# A nanobody interface with TsaE, mutation by mutation

The target was the bacterial tRNA threonylcarbamoyladenosine biosynthesis protein TsaE.

Target sequence: MKLIARSLDDTQLIAKEIASFIIQNQKFLVFYLEGNLGTGKTTLVRKILQNLGWNLPVKSPTFSILEEYNVGNLEIYHADLYRLNNPNDFEMLGFEPNFSKRGVLFIEWPQILRGFDKVTEVSISIQIQNKDRIFEFASEDKEFLSSINRINI

Starting nanobody, numbered sequentially like the target: QVQLVESGGGSVQAGGSLRLSCAASGSTSNIQAYGWFRQAPGKEREGVAALNKRLGTTYYADSVKGRFTVSLDNAKNTVYLQMNSLKPEDTALYYCAAFTASPLGGGRVRIRIYWGQGTQVTVSA

A model of the two together, with the target as the first chain:
């Protein structure tokens, strides 16, 4: 499913709808974020977190591959796999999500870490074409796709 | 714990071929995927090829697509990278990585990345 965001307001509508889906969902959700550097993957995560009620700064995981956020009882992880530079790094220490509980995992650069068991998976690809951002969504979750399809942009 | 041992690096003329091997040992039953990464002098480490064991899918960077092939021998817990039509820009230190997902009980899963020490590939003009 494809959406064209022609402005920051369009991206905000996308983020708001994803946040609404997360709020209504009781499963563990995994979002795979694809796209070249600078296409707005981290910006999308920031906007989703803001719509979920996170009003503090959202850091890119520059010095660790994992950032954690808690909003009420919702456990949220944000991982960036691009920066796997040191063979002896322990960047994944403490990365122990509970897939049987409500939670969210955002993975940027997901090339190798796909196909978790017993979770709902969503793929979001962001590409820049001219000044527009092209969003492509894929999931086996029909409720997610229905939510995205209702976005009026 | 997972240990990874790479082998098969070396020097070769442009247009030549090499086959890298990565033998996994230890707690290998929880490995979900293998990856090959490389780091050229003065550059950041980049993903080259991956094999998702759970899904049976492969990934290749655009720079190596059609020239490199990743494969897995499940019986030996060994992943391979066949590198054909090698170019000088393929010169790098090549690393094997393994991604694991280990159940901890109660639905909690421990996710880890394990690395080999790397094997050097040098392609001369």
């Amino acid at each position: 499913m494809k959406l064209i965001a022609r402005s920051l307001d369009d991206t905000q509508l996308i983020a708001k709808e994803i946040a609404s889906f997360i709020i209504q969902n009781q499963k563990f959700l995994v979002f795979y974020l694809e796209g070249n550097l600078g296409t707005g993957k981290t910006t999308l995560v920031r906007k989703i977190l803001q719509n979920l009620g996170w009003n503090l700064p959202v850091k890119s995981p520059t010095f660790s591959i994992l950032e954690e956020y808690n909003v009420g009882n919702l456990e949220i992880y944000h991982a960036d796999l691009y920066r796997l530079n040191n063979p002896n790094d322990f960047e994944m220490l403490g990365f122990e999500p509970n897939f049987s509980k409500r939670g969210v995992l955002f993975i940027e650069w997901p090339q190798i870490l796909r196909g978790f068991d017993k979770v709902t998976e969503v793929s979001i690809s962001i590409q820049i074409q001219n000044k527009d951002r092209i969003f492509e969504f894929a999931s086996e979750d029909k409720e997610f796709l229905s939510s995205i399809n209702r976005i009026n942009i | 714990q997972v240990q990874l041992v790479e082998s098969g690096g070396g020097s070769v003329q442009a247009g030549g071929s090499l086959r890298l091997s990565c033998a996994a040992s230890g707690s290998t039953s929880n490995i979900q995927a293998y990856g090959w990464f490389r780091q050229a002098p003065g550059k950041e480490r980049e993903g080259v090829a991956a094999l998702n064991k759970r899904l049976g899918t492969t990934y290749y960077a655009d720079s190596v697509k059609g020239r490199f092939t990743v494969s897995l021998d499940n019986a030996k817990n060994t992943v391979y990278l066949q590198m054909n039509s090698l170019k000088p820009e393929d010169t790098a230190l090549y690393y094997c990585a393994a991604f694991t997902a280990s159940p901890l009980g109660g639905g909690r899963v421990r996710i880890r990345i394990y690395w080999g020490q790397g094997t050097q590939v040098t392609v001369s003009a």

All structures and outcomes here were computed from models of the interface, not measured.

## CDR1, CDR2 and the CDR3 tip

Trial 1 made two mutations in the starting nanobody, Q32R in CDR1 and L104I in CDR3. Q32 had only grazed target G115, and L104 had rested against target E96. Predicted binding improved, and this design became the reference, the best so far and the basis for the next trial. R32 lay against target L113 and F116 and hydrogen-bonded to the G115 backbone, while I104 kept the E96 contact. Binder N52 also gained hydrogen bonds to the backbone of target Q111 and I112. Arginine's longer reach probably helped, although neither mutation was tested alone.

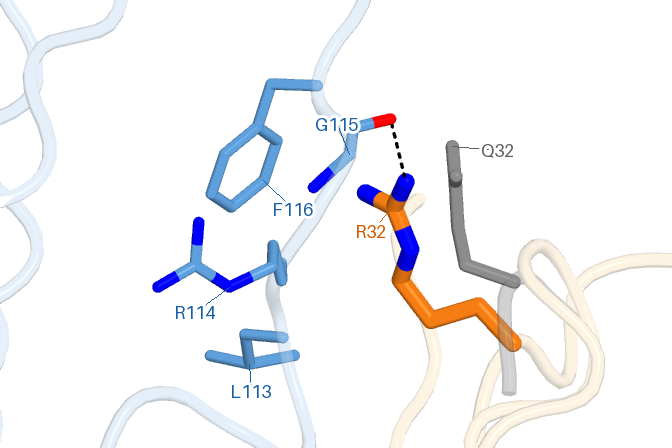
Q32R beside target L113, R114, G115 and F116, with the old side chain in gray, the new one in orange and target residues in blue. Here and below, any dashes link polar atoms that lie close in one sampled model; only those that persist from model to model count as bonds in the text.

Trial 2 introduced Y59D in CDR2, where the tyrosine had leaned on target W109 and Q111. The calculation favored the mutation, and it joined the reference. D59 hydrogen-bonded to both residues, binder A50 gained contact with W109, and binder D62 formed a hydrogen bond to target N36. Tryptophan and glutamine both carry side-chain NH donors, so a compact acceptor may have suited this spot better than a bulky ring.

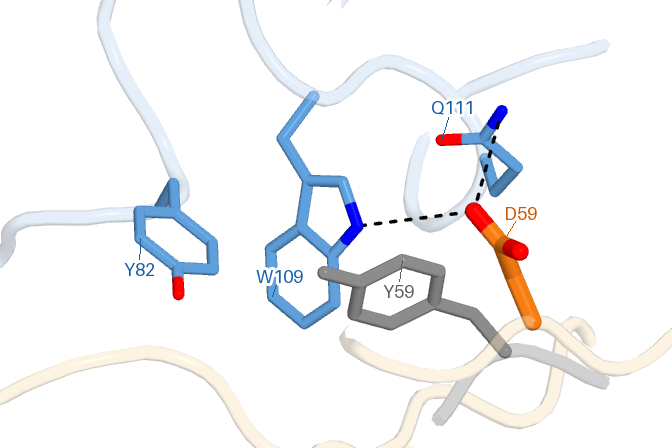
Y59D with target Y82, W109 and Q111.

## Along CDR3 and its flanks

Trial 3 combined G106R and Y114L in CDR3. The G106 backbone had hydrogen-bonded to target N98 and S100, whereas Y114 had no stable partner on the target. Predicted binding was reduced, and the pair was dropped. R106 kept the bond to N98 but lost the one to S100, and L114 found no lasting contact. Glycine's flexibility may have been needed to position the loop, though the leucine could also have contributed.

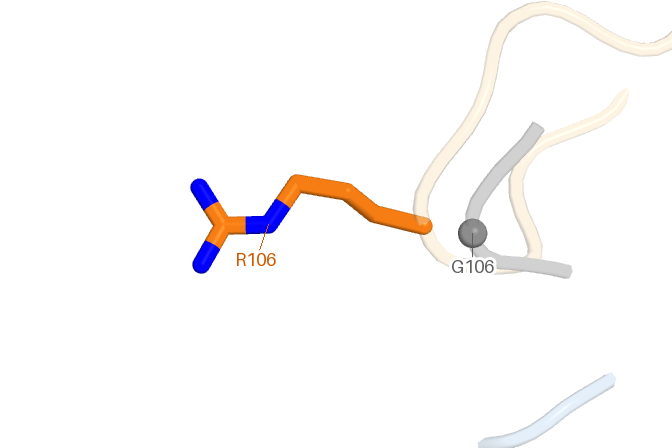
G106R, with no target residue near enough to be drawn.

Trial 4 tested V109M. This CDR3 valine had made a backbone-to-backbone hydrogen bond with target P97 and touched target F99. Predicted binding was essentially unchanged, so the reference kept valine. Methionine preserved both interactions, suggesting that a longer nonpolar side chain fitted but added little.

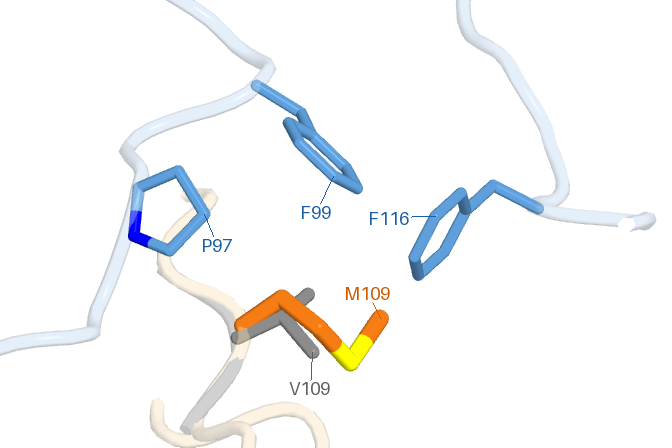
V109M near target P97, F99 and F116.

Trial 5 made Y114E alone, replacing the CDR3 tyrosine that had no persistent target contact. The mutation was disfavored by the calculation and discarded. E114 sat close to target E91, and binder E46 lost its contact with target Y82. Repulsion between the neighboring acids was a plausible cause. Since the design carrying Y114L had also fallen behind, the tyrosine may additionally have supported the loop itself.

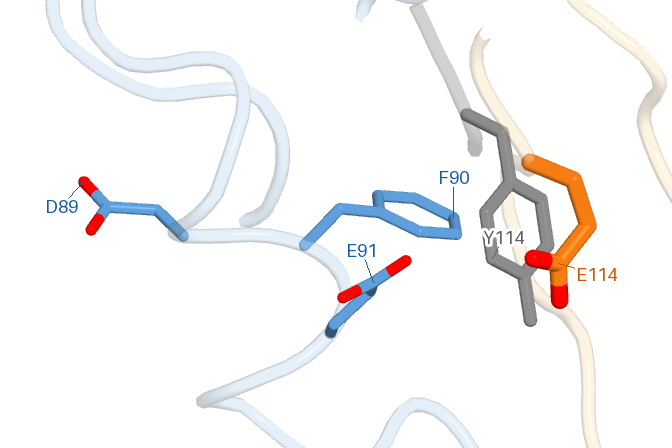
Y114E near target D89, F90 and E91.

Trial 6 paired L55D in CDR2 with G107L in CDR3. L55 had lain against target R114, and G107 had shared a backbone hydrogen bond with target F99. Predicted binding was greatly reduced, and the reference stood. D55 scarcely reached R114, despite their opposite charges. L107 kept the backbone bond and added contacts with target F99, S100 and K118, but binder G106 lost its bond to target N98. Lost packing at position 55 or strain in the glycine-rich loop could have outweighed the added contacts.

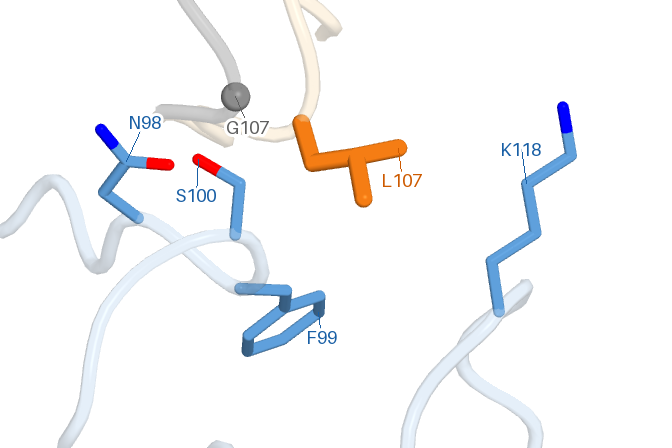
G107L among target N98, F99, S100 and K118.

Trial 7 tried V109N at the valine that engaged target P97 and F99. The calculation disfavored it, and valine stayed. Asparagine retained both interactions, so the contacts alone did not explain the result. Given that methionine had been tolerated, the likely cost was shielding a polar amide from water beside an aromatic ring.

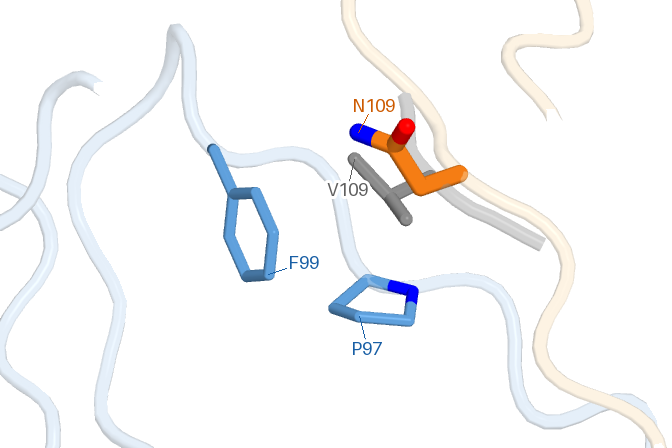
V109N next to target P97 and F99.

## Around the target's hydrophobic surface

Trial 8 brought together A50Y in CDR2 and R112Y in CDR3. A50 had nestled against target W109 and I112, and binder R112 had touched target G94. The pair was strongly disfavored by the calculation and was not kept. Y50 contacted I112 but not W109, while Y112 shifted to target L93. In the binder framework, F37 lost target W109, and E46 and G47 lost their interactions with target Y82. A large ring in alanine's small space may have wedged the surfaces apart, but its effect was not isolated.

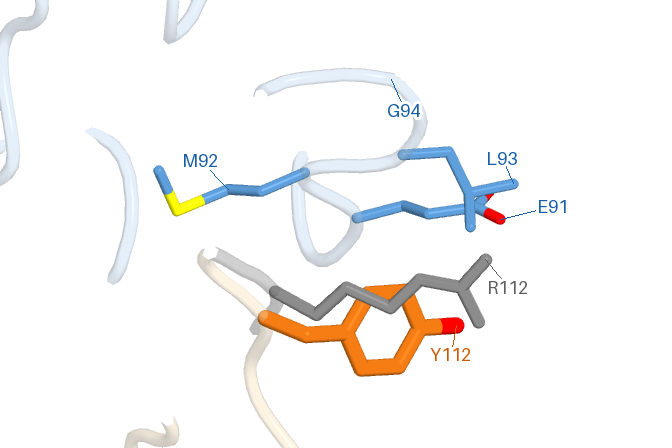
R112Y alongside target E91, M92, L93 and G94.

Trial 9 made R32P and Y114V. In the reference, R32 had hydrogen-bonded to the target G115 backbone and touched F116, while Y114 had no regular partner. Predicted binding was reduced, and both mutations were set aside. Neither new residue held a target contact, and binder R54 lost its salt bridge to target D117. Removing the arginine, stiffening CDR1 with proline and again replacing Y114 were all possible causes.

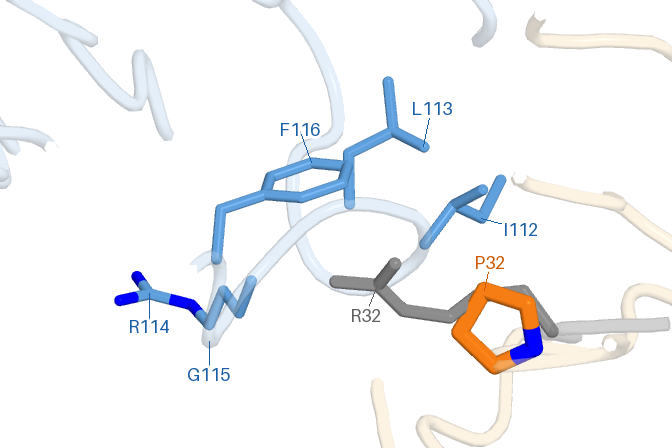
R32P with the target stretch from I112 to F116.

Trial 10 combined the reversion D59Y with I111L in CDR3. D59 had hydrogen-bonded to target W109 and Q111. Binder I111 had paired its backbone with target F95 and tucked its side chain among F95, P97, L113 and F116. The calculation disfavored this design, leaving the reference in place. Y59 touched both its partners but bonded only to W109, binder D62 lost its bond to target N36, and L111 no longer reached L113. The result agreed with trial 2, so the reversion probably contributed, while the cost of leucine remained uncertain.

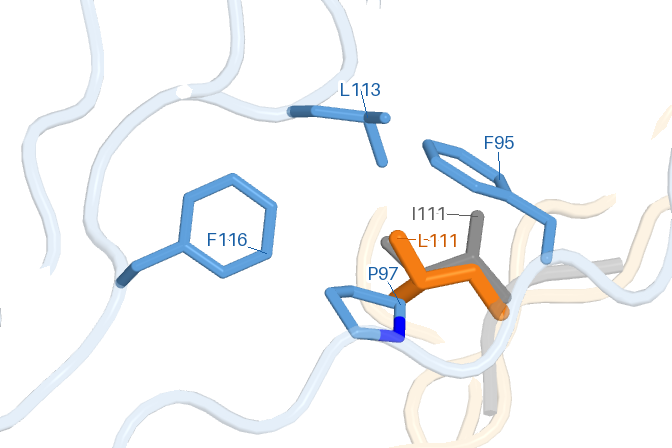
I111L among target F95, P97, L113 and F116.

Trial 11 introduced R108Q and I111K in CDR3. R108 had hydrogen-bonded to the target E96 backbone and rested on N98, and I111 had occupied the nonpolar cluster just described. Predicted binding was sharply reduced, and neither mutation was retained. The model could not place the nanobody reliably, so no new contacts could be read. Burying a charged lysine among hydrophobic residues was the likeliest problem, although R108Q may have shared the blame.

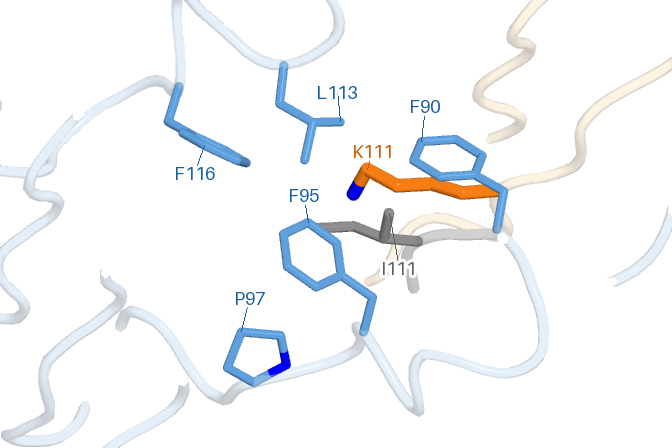
I111K with target F90, F95, P97, L113 and F116.

Trial 12 tested A33G in CDR1 with A101T in CDR3. A33 had sat against target I112, and A101 had made no consistent target contact. Predicted binding improved, and both mutations entered the reference. G33 only brushed I112, and T101 lightly touched target L113 and F116. Elsewhere, binder R32 gained contact with target L113, binder F99 reached target L81, and binder T57 hydrogen-bonded to target Q111. Trimming one side chain and enlarging another may have let the loops settle more snugly, but neither could be credited alone.

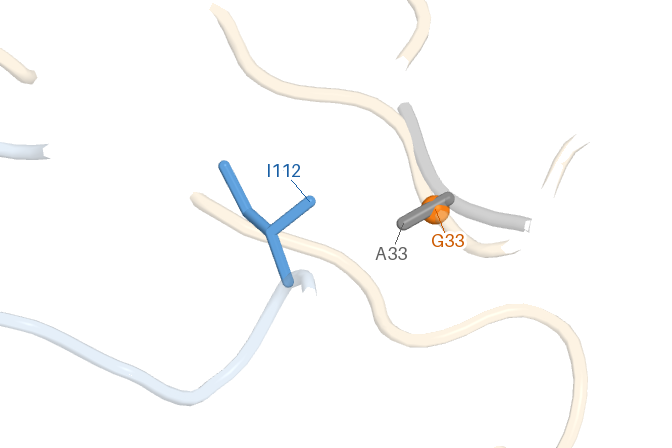
A33G beside target I112.

## The CDR2 loop and the patch at target L84

Trial 13 made N52D in CDR2, where the asparagine had hydrogen-bonded to the backbone of target Q111, I112 and R114. The calculation strongly disfavored it, and N52 remained. D52 made only a backbone-to-backbone bond with Q111, and binder R32, L55 and T57 also lost interactions. Asparagine's amide can donate hydrogen bonds to backbone carbonyls, whereas a charged aspartate cannot, which probably explained why so similar a shape failed to substitute.

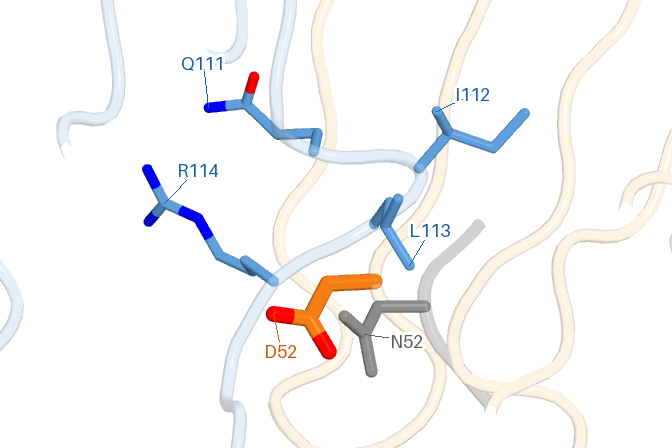
N52D facing target Q111, I112, L113 and R114.

Trial 14 tried R54N in the same loop. The arginine had formed a salt bridge with target D117 and a hydrogen bond to the G115 backbone. Predicted binding stayed about the same, and the reference kept R54. N54 had no lasting target contact, so the arginine's interactions apparently added little, as often happens when water competes for charged groups.

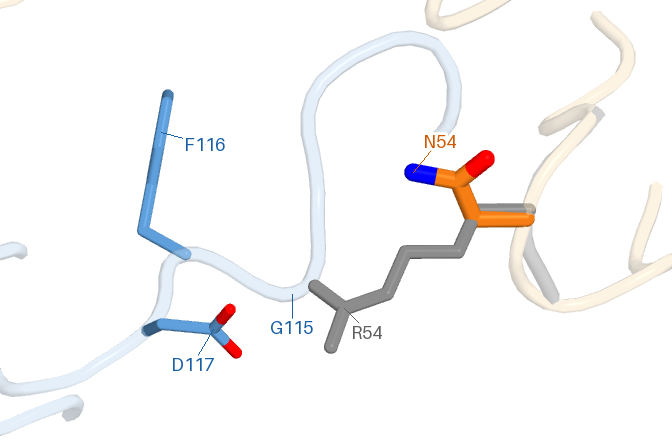
R54N near target G115, F116 and D117.

Trial 15 paired Y34F in CDR1 with I113M in CDR3. Y34 had just skimmed target I112, as I113 had target F90. The calculation showed no clear preference, and the pair was not carried forward. F34 remained marginal, while M113 reached target I65 and L84. The extra packing may have been offset by the cost of ordering a flexible methionine.

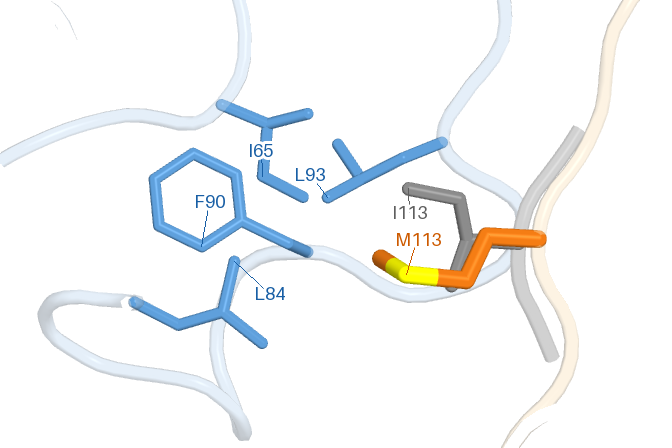
I113M with target I65, L84, F90 and L93.

## What the TsaE surface favored

The best design was the reference from trial 12, carrying Q32R, A33G, Y59D, A101T and L104I. Its predicted binding was greatly improved over the start, and its interface was modelled with confidence.

Final sequence: QVQLVESGGGSVQAGGSLRLSCAASGSTSNIRGYGWFRQAPGKEREGVAALNKRLGTTDYADSVKGRFTVSLDNAKNTVYLQMNSLKPEDTALYYCAAFTTSPIGGGRVRIRIYWGQGTQVTVSA

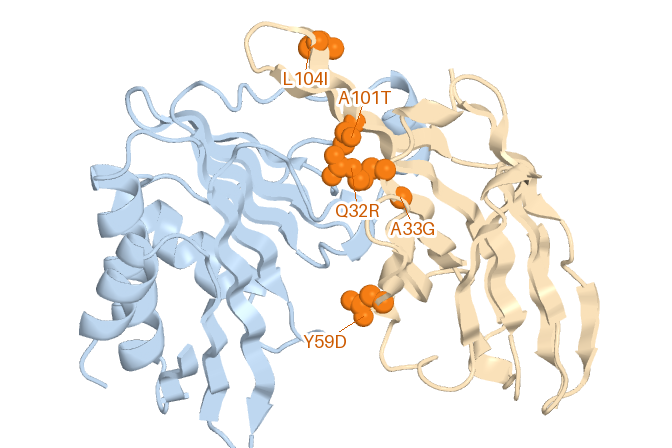
The whole final complex, with the target in pale blue, the binder in pale orange and side chains that differ from the start as orange spheres.

The predictions favored a CDR3 whose backbone, at G107, V109 and I111, paired with target F99, P97 and F95. Nonpolar side chains suited binder positions 109 and 111. Along target Q111 to F116, the calculation preferred a hydrogen-bond-donating asparagine at binder position 52 and aspartate over tyrosine at 59. Paired mutations gave less direct support for arginine at 32, G33 together with T101, a small residue at 50, leucine at 55 and glycines at 106 and 107. Framework contacts with target Y82 and L84 completed the interface but were never mutated.

The predictions argued against acids at binder positions 52 and 114 and a polar amide at 109. More tentatively, they also argued against charge at 111, proline at 32 and bulk at 50 or in the glycine-rich loop. Matching chemistry appeared to matter more than accumulating contacts, since neither losing the R54 salt bridge nor adding packing at binder position 113 noticeably moved predicted binding.